Scientist: The target is an AP2/ERF domain-containing protein from Bacteroidota, possibly just one domain of it. AP2/ERF domains are best known as DNA-binding modules in plant transcription factors. The binder is a nanobody, and both chains are numbered sequentially.
Target sequence: MQEIWKNTEYQNIMISNFGDCYNTKTDRYIGHENMINCYKEISVKLNGKQHQVYPHRLVATAFIDNPNNKPFVDHIDGNGLNNNVSNLRWATKQENDRNRKLSKHNKLGIKGVSHRKSGKYRARIKVNGVEIYLGTYELLEDAIKARQKASQELFKEFQHTCDQRD
Starting nanobody: QVQLVESGGGLVQAGGSLRLSCAASGLTFSRYSMGWFRQAPGKEREFVAAINVVGLTKYADSVKGRFTISRDNSKNTQYLQMNSLKPEDTAVYYCAAKDVRYSGSYEPLDYWGQGTQVTVSS

In silico complex, binder last:
Amino acid sequence: MQEIWKNTEYQNIMISNFGDCYNTKTDRYIGHENMINCYKEISVKLNGKQHQVYPHRLVATAFIDNPNNKPFVDHIDGNGLNNNVSNLRWATKQENDRNRKLSKHNKLGIKGVSHRKSGKYRARIKVNGVEIYLGTYELLEDAIKARQKASQELFKEFQHTCDQRD
Amino acid sequence: QVQLVESGGGLVQAGGSLRLSCAASGLTFSRYSMGWFRQAPGKEREFVAAINVVGLTKYADSVKGRFTISRDNSKNTQYLQMNSLKPEDTAVYYCAAKDVRYSGSYEPLDYWGQGTQVTVSS
Repeated sequence: MQEIWKNTEYQNIMISNFGDCYNTKTDRYIGHENMINCYKEISVKLNGKQHQVYPHRLVATAFIDNPNNKPFVDHIDGNGLNNNVSNLRWATKQENDRNRKLSKHNKLGIKGVSHRKSGKYRARIKVNGVEIYLGTYELLEDAIKARQKASQELFKEFQHTCDQRD
Repeated sequence: QVQLVESGGGLVQAGGSLRLSCAASGLTFSRYSMGWFRQAPGKEREFVAAINVVGLTKYADSVKGRFTISRDNSKNTQYLQMNSLKPEDTAVYYCAAKDVRYSGSYEPLDYWGQGTQVTVSS
């Protein structure tokens, strides 16, 4: 797929069909990963105030027709950092909610990652079809640290900051 | 290893045209701003033209309306179409690539070609 750039509604900001954002005044790529919501976002100044804007919405607005005026943009693979136009669709609230639930379930099922629920947090990791128990922790932060360490030592798998850290 | 290789230079009479090409390897071409600089004997290297990652162009005043920069990311190549050439356009022309990654994050890495001679005779 060939890279295409289009203007956005924001002055000096262009968006590509690959989900990259570019500031034409500063001649730089812009944007960062938001670790809380697991989306890429950019900061824009509107009326002297900083606002957060989401590249996935900019891509969909620029490249995908929305004849039914659906309010949300889904990530088809459930990866909020994958803003390629082929991974995006306009969605109703109901469709968006359903897709987010399905994606979270699929990620957990595929990796065998333990949930952090019910007041304590369990860390597990699946290696070559074998589930390894890493510990049960009072604090979520400690369970995340244990899993991140094990992943770094044991896996070639995708180690995205937003992947599986929930 | 990054390589930028210019071609298309030569001798041309005033009023003529040339098209310079710069083929790039060893980099992700679409992520770089590309440009041309030139240096006449006894003078400092000067900016000629640039094209950024989104296709916006800039030109030195001395070449506006006569030169056109373009890029073809599928061929990892940029071009400089030079029309209505004048003797003062005589110089060695250099291809340049500039890293335009995140704003303010890194010192840019500039890459340069070996240059191609353009000579415009009366």
What does the site look like?

Colleague: It is mostly strand: W5, M14, D20, Y22, D27, R28 and Y29, with E3 and T24 in loops. So the target offers greasy and aromatic surface (W5, M14, Y22, Y29) beside two acids, D20 and D27. Keep in mind that everything here, structures and outcomes alike, is computed by a structure prediction model; nobody has measured binding.

Scientist: How does the starting nanobody sit on it?

Colleague: In the model, R31 in CDR1 forms a salt bridge with target D20 and lies against Y29. In CDR2, N52 hydrogen-bonds to D27, V53 covers Y22 and Y29, V54 nestles among W5, M14 and Y22, and L56 meets T24. In CDR3, Y102 rests on Y29 and S103 on R28. That is the first baseline.

Scientist: Round 1 pairs two mutations, S30->Q in CDR1 and V54->I in CDR2. What happens?

Colleague: The pair scores below the baseline. S30 only grazes E3 and Y29, while V54 fills the greasy patch of W5, M14 and Y22. The variant has no reliably placed interface, so there are no new contacts to read. Isoleucine is as greasy as valine but larger, so crowding may be the trouble, though S30->Q could share the blame.

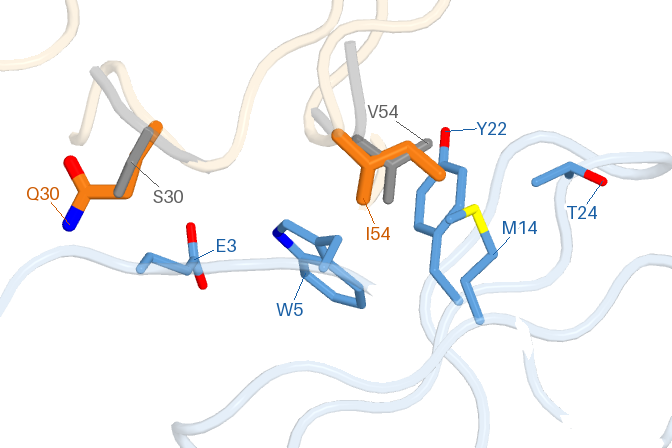
Close-up of S30->Q and V54->I near target residues E3, W5, M14, Y22 and T24, with the old side chains gray, the new ones orange and the target blue. Each close-up shows one of several predicted models, with close polar atoms joined by dashes; some don't hold up in repeat predictions, and the text doesn't count them.

Scientist: Round 2 is S33->D alone, in CDR1.

Colleague: It is expected to hurt. S33 sits at the edge of target Y22 and D27, touching both lightly. Aspartate brings a negative charge close to D27, which is also negative, and repulsion is a likely reason. The model gives no dependable pose for the variant.

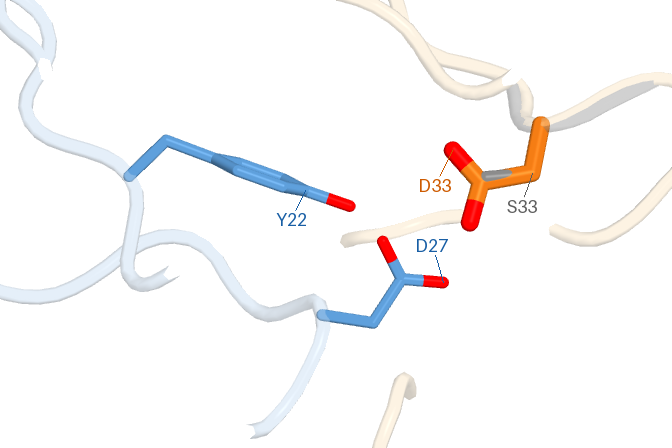
S33->D laid onto the earlier design's pose, near target Y22 and D27.

Scientist: Round 3 combines S30->F with N52->R, in CDR1 and CDR2.

Colleague: Predicted affinity is lower. N52 was hydrogen-bonded to target D27, and S30 was peripheral. On charge alone, an arginine near D27 looks attractive, yet the pair loses ground. With the new interface unresolved, the contacts don't say why, or which mutation is responsible.

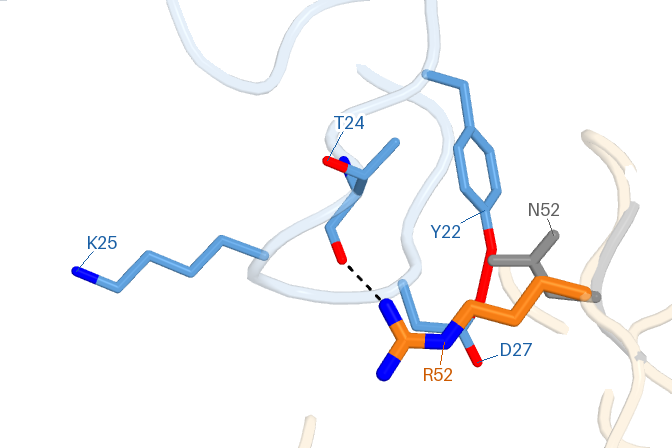
Close-up of N52->R, with target residues Y22, T24, K25 and D27.

Scientist: Round 4 moves to CDR3, with V100->Y and S103->E.

Colleague: The modelled interaction gets weaker. V100 lightly touches target Y22, D27, R28 and Y29, and S103 lies on R28. Glutamate could in principle suit R28's positive charge, so the much larger tyrosine at 100 may be what fits badly. That is a guess, because the two were not separated and the variant's pose is uncertain.

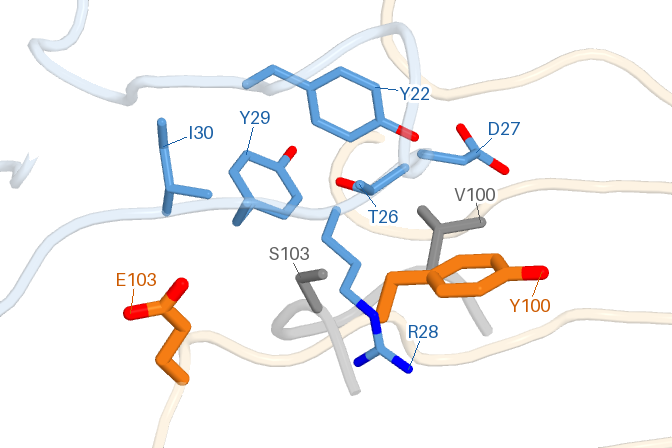
Close-up of V100->Y and S103->E, with target residues Y22, T26, D27, R28, Y29 and I30.

Scientist: Round 5 is Y102->H, also in CDR3.

Colleague: Inferior by the score. Y102 lies against target Y29, one aromatic ring near another. Histidine keeps a ring, but a smaller and more polar one, so it probably covers Y29 less well. No trustworthy contacts emerge for it.

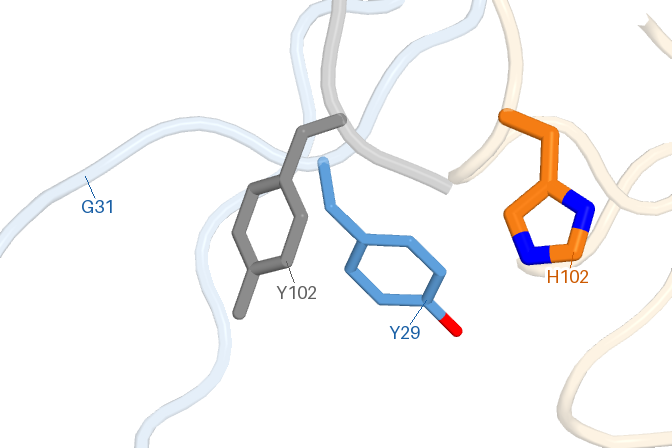
Y102->H laid onto the earlier design's pose, near target Y29 and G31.

Scientist: And round 6, Y102->L?

Colleague: That scores below the baseline too. Leucine is greasy but has no ring and is smaller than tyrosine. Taken with histidine, this hints that the full tyrosine matters here, although the leucine variant isn't confidently placed either.

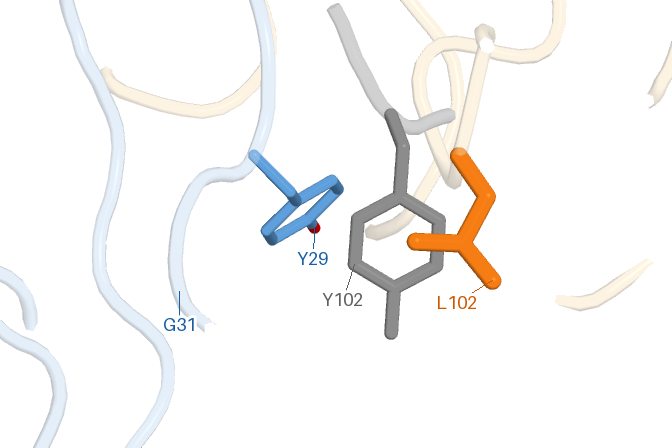
Close-up of Y102->L, with target residues Y29 and G31.

Scientist: Round 7 has S103->V with G104->T.

Colleague: Predicted affinity drops. S103 rests on target R28, whereas G104 has no steady contact. Valine gives up serine's polarity beside a charged arginine, which may count against it, but G104->T came along and the model cannot settle the pose.

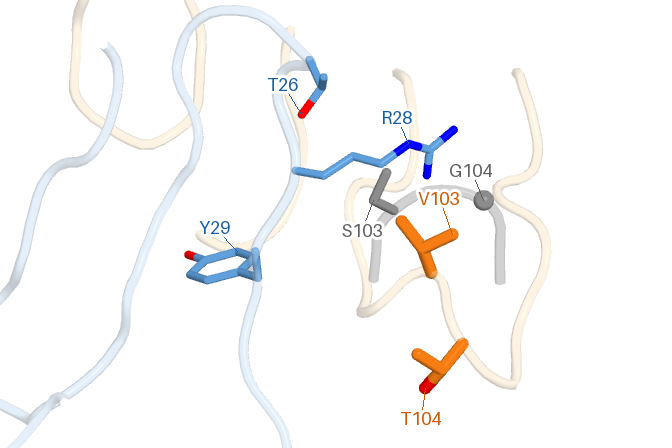
Close-up of S103->V and G104->T, with target residues T26, R28 and Y29.

Scientist: Round 8 is R101->L.

Colleague: It is expected to hurt. R101 only brushes target R28 and Y29. Removing a positive charge near R28 might have been thought helpful, so the result is not explained by the contacts, and the variant offers no clear interface to consult.

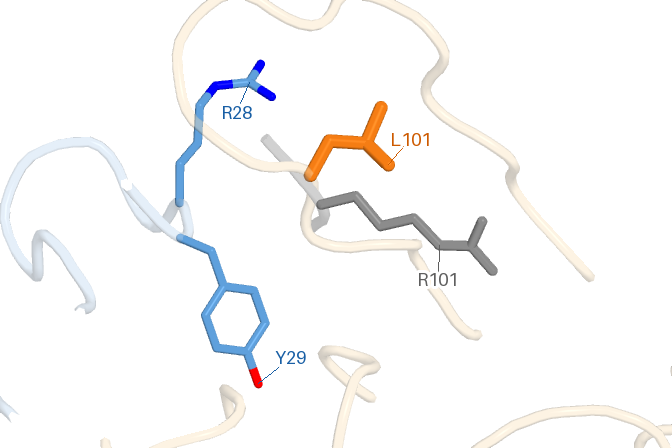
Close-up of R101->L, with target residues R28 and Y29.

Scientist: Round 9 returns to CDR2 with V54->P.

Colleague: Predicted affinity is far higher, and P54 joins the baseline. The proline keeps all of V54's partners, W5, M14 and Y22. Around it, N52 trades its hydrogen bond to D27 for packing against Y22, and V100 gains a backbone-to-backbone hydrogen bond with Y29. Since residue 54 keeps the same neighbors, the benefit may come from proline's rigidity steadying the loop.

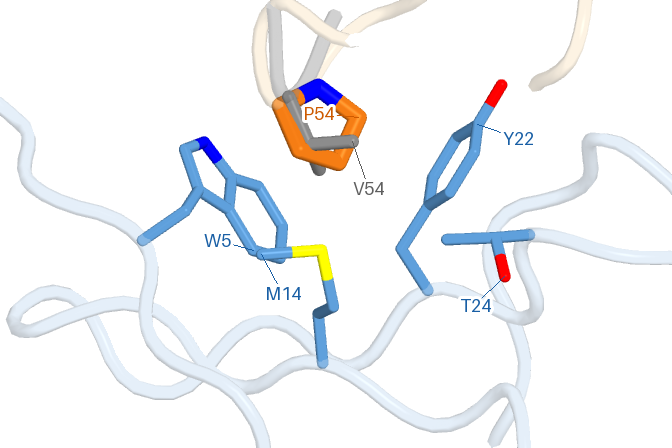
Close-up of V54->P, with target residues W5, M14, Y22 and T24.

Scientist: Round 10 puts S30->G and S33->D on that new baseline.

Colleague: The pair is far inferior by the score. In this baseline S33 hydrogen-bonds to target D27, while S30 still makes only light contact with E3 and Y29. Aspartate again sets negative against negative, which fits round 2, though S30->G may contribute. The pose is not reliable.

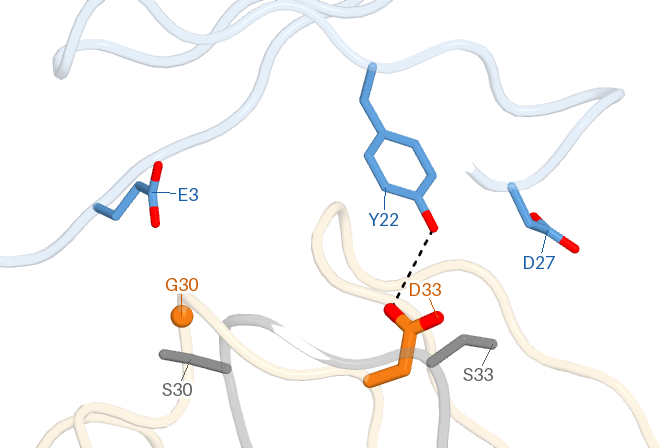
Close-up of S30->G and S33->D, with target residues E3, Y22 and D27.

Scientist: Round 11 joins V53->P in CDR2 to R101->L in CDR3.

Colleague: This one is superior by the score, and both mutations are carried forward. P53 stays on target Y22 and Y29 but leaves W5. L101 makes a hydrogen bond to R28 through its own backbone, where R101 had only skimmed Y29. N52 regains its hydrogen bond to D27, and L56 now reaches M14. Those added contacts may account for the gain, but neither mutation can claim it alone.

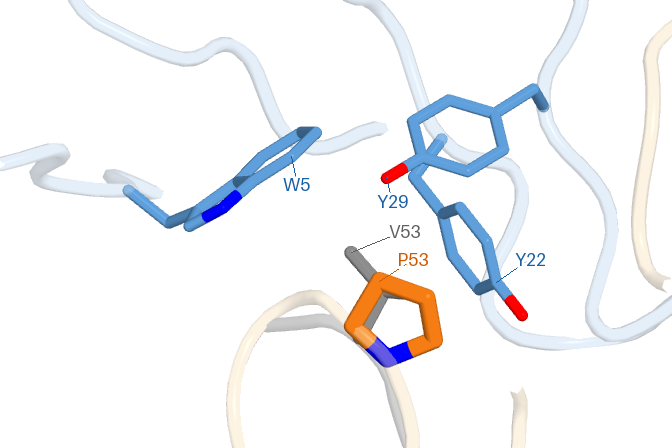
Close-up of V53->P, with target residues W5, Y22 and Y29.

Scientist: Round 12 trims V100 to alanine, V100->A.

Colleague: The modelled interaction gets weaker. V100 packs against target Y22, D27 and Y29. A100 keeps Y22, Y29 and the backbone hydrogen bond with Y29, but loses D27. R31 also drops a hydrogen bond to Y29, while S33 gains one to Y22. The smaller side chain probably leaves less greasy contact.

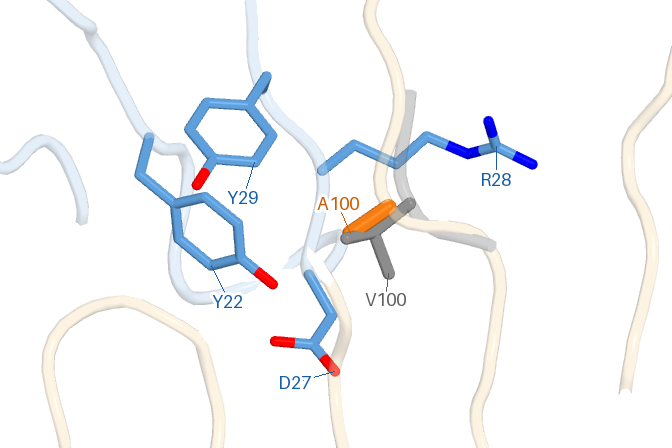
Close-up of V100->A, with target residues Y22, D27, R28 and Y29.

Scientist: Round 13 repeats V100->A and adds P54->V.

Colleague: It scores far below the baseline. V54 still touches W5, M14 and Y22, but A100 now packs only on Y29, keeping its backbone hydrogen bond there. R31 loses its hydrogen bond to Y29, and L56 lets go of M14. The drop is larger than for V100->A alone, which suggests that proline at 54 is worth keeping.

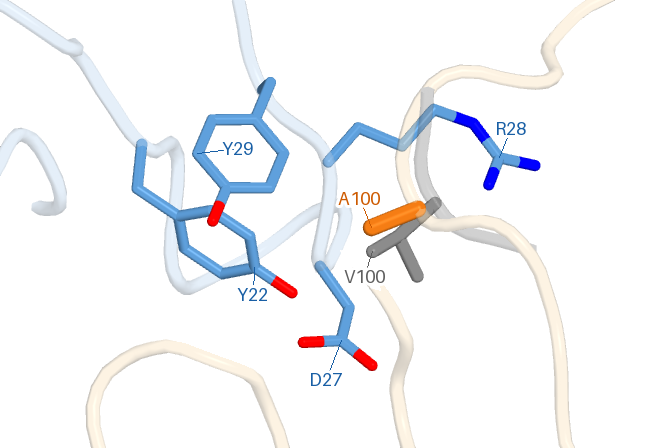
Close-up of V100->A, with target residues Y22, D27, R28 and Y29.

Scientist: Round 14 tries S33->I and L56->I.

Colleague: The score hardly moves, so the baseline stands. I33 packs on target D27 instead of hydrogen-bonding to it, I56 keeps T24 but not M14, and R31 loses its hydrogen bond to Y29. Why those losses cost so little isn't clear from the contacts.

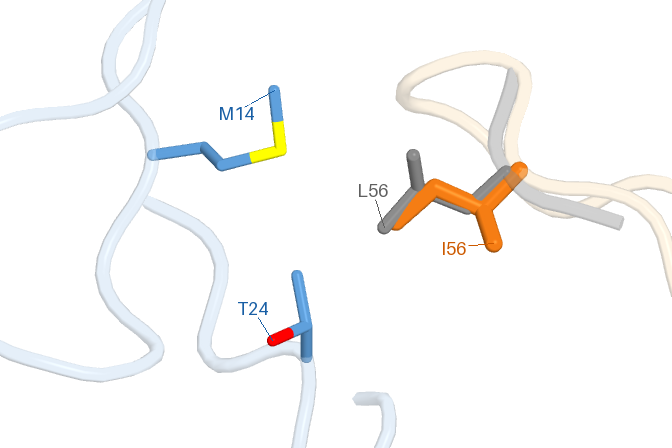
Close-up of L56->I, with target residues M14 and T24.

Scientist: Round 15 is P54->I with Y102->L.

Colleague: Predicted affinity is far lower. P54 was packed among W5, M14 and Y22, and Y102 now leaned on target I30. Isoleucine's extra bulk at 54 is again a plausible culprit, but Y102->L was unfavorable earlier as well, and the modelled pose is too unsure to divide the blame.

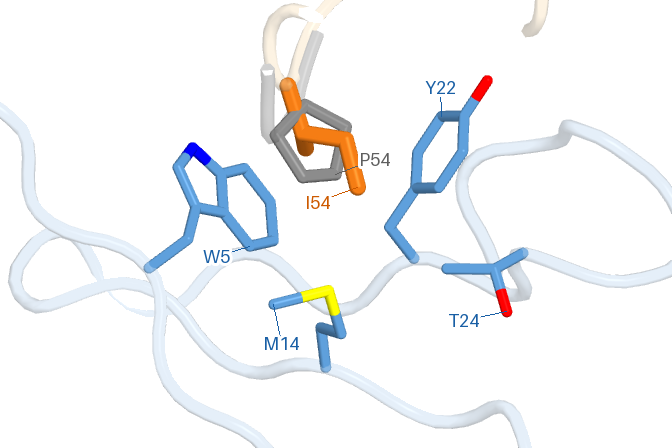
Close-up of P54->I, with target residues W5, M14, Y22 and T24.

Scientist: Round 16 pairs F29->V in CDR1 with S103->D in CDR3.

Colleague: The pair scores above the baseline, and both mutations are kept. Neither residue has a steady contact with the target, before or after. The whole pose shifts, so the effect looks indirect, and the contacts don't reveal its cause.

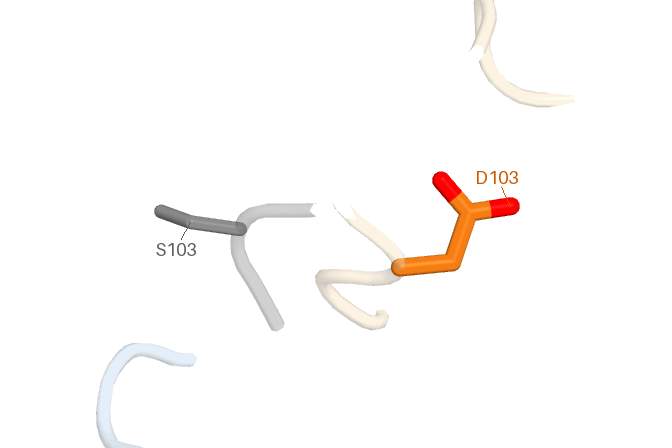
S103->D, with the old binder laid onto the new pose; no target residue is close enough to be drawn.

Scientist: Where does that leave the sequence?

Colleague: This is the best design overall, with predicted affinity far above the start. It carries F29->V, V53->P, V54->P, R101->L and S103->D.
Final nanobody: QVQLVESGGGLVQAGGSLRLSCAASGLTVSRYSMGWFRQAPGKEREFVAAINPPGLTKYADSVKGRFTISRDNSKNTQYLQMNSLKPEDTAVYYCAAKDVLYDGSYEPLDYWGQGTQVTVSS

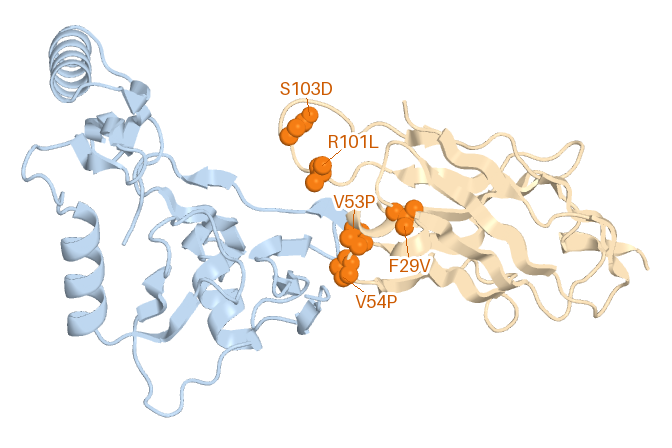
The whole final complex, target pale blue and binder pale orange, with the side chains that differ from the start as orange spheres.

Scientist: So what does this target want from a binder?

Colleague: The predictions favor a compact, greasy CDR2 flanked by polar and positive groups. Proline at 54 suits W5, M14 and Y22; valine looks weaker there, and isoleucine fell short in both pairs that included it. P53 covers Y22 and Y29, though it arrived together with L101. L56 reaches M14 and T24.

For the acids, R31 pairs with D20 and K98 with D27, though neither was varied. N52 and S33 hydrogen-bond to D27. Avoid aspartate at 33; isoleucine there was tolerated alongside L56->I.

In CDR3, keep valine at 100: alanine seems too small, and tyrosine failed in a pair. Y102 is best left alone, even though it has no listed contact in the final model. Leucine at 101 hurt by itself at the start but came through with P53, so its value may depend on context. At 103, aspartate is favored only alongside V29, for reasons the contacts leave open.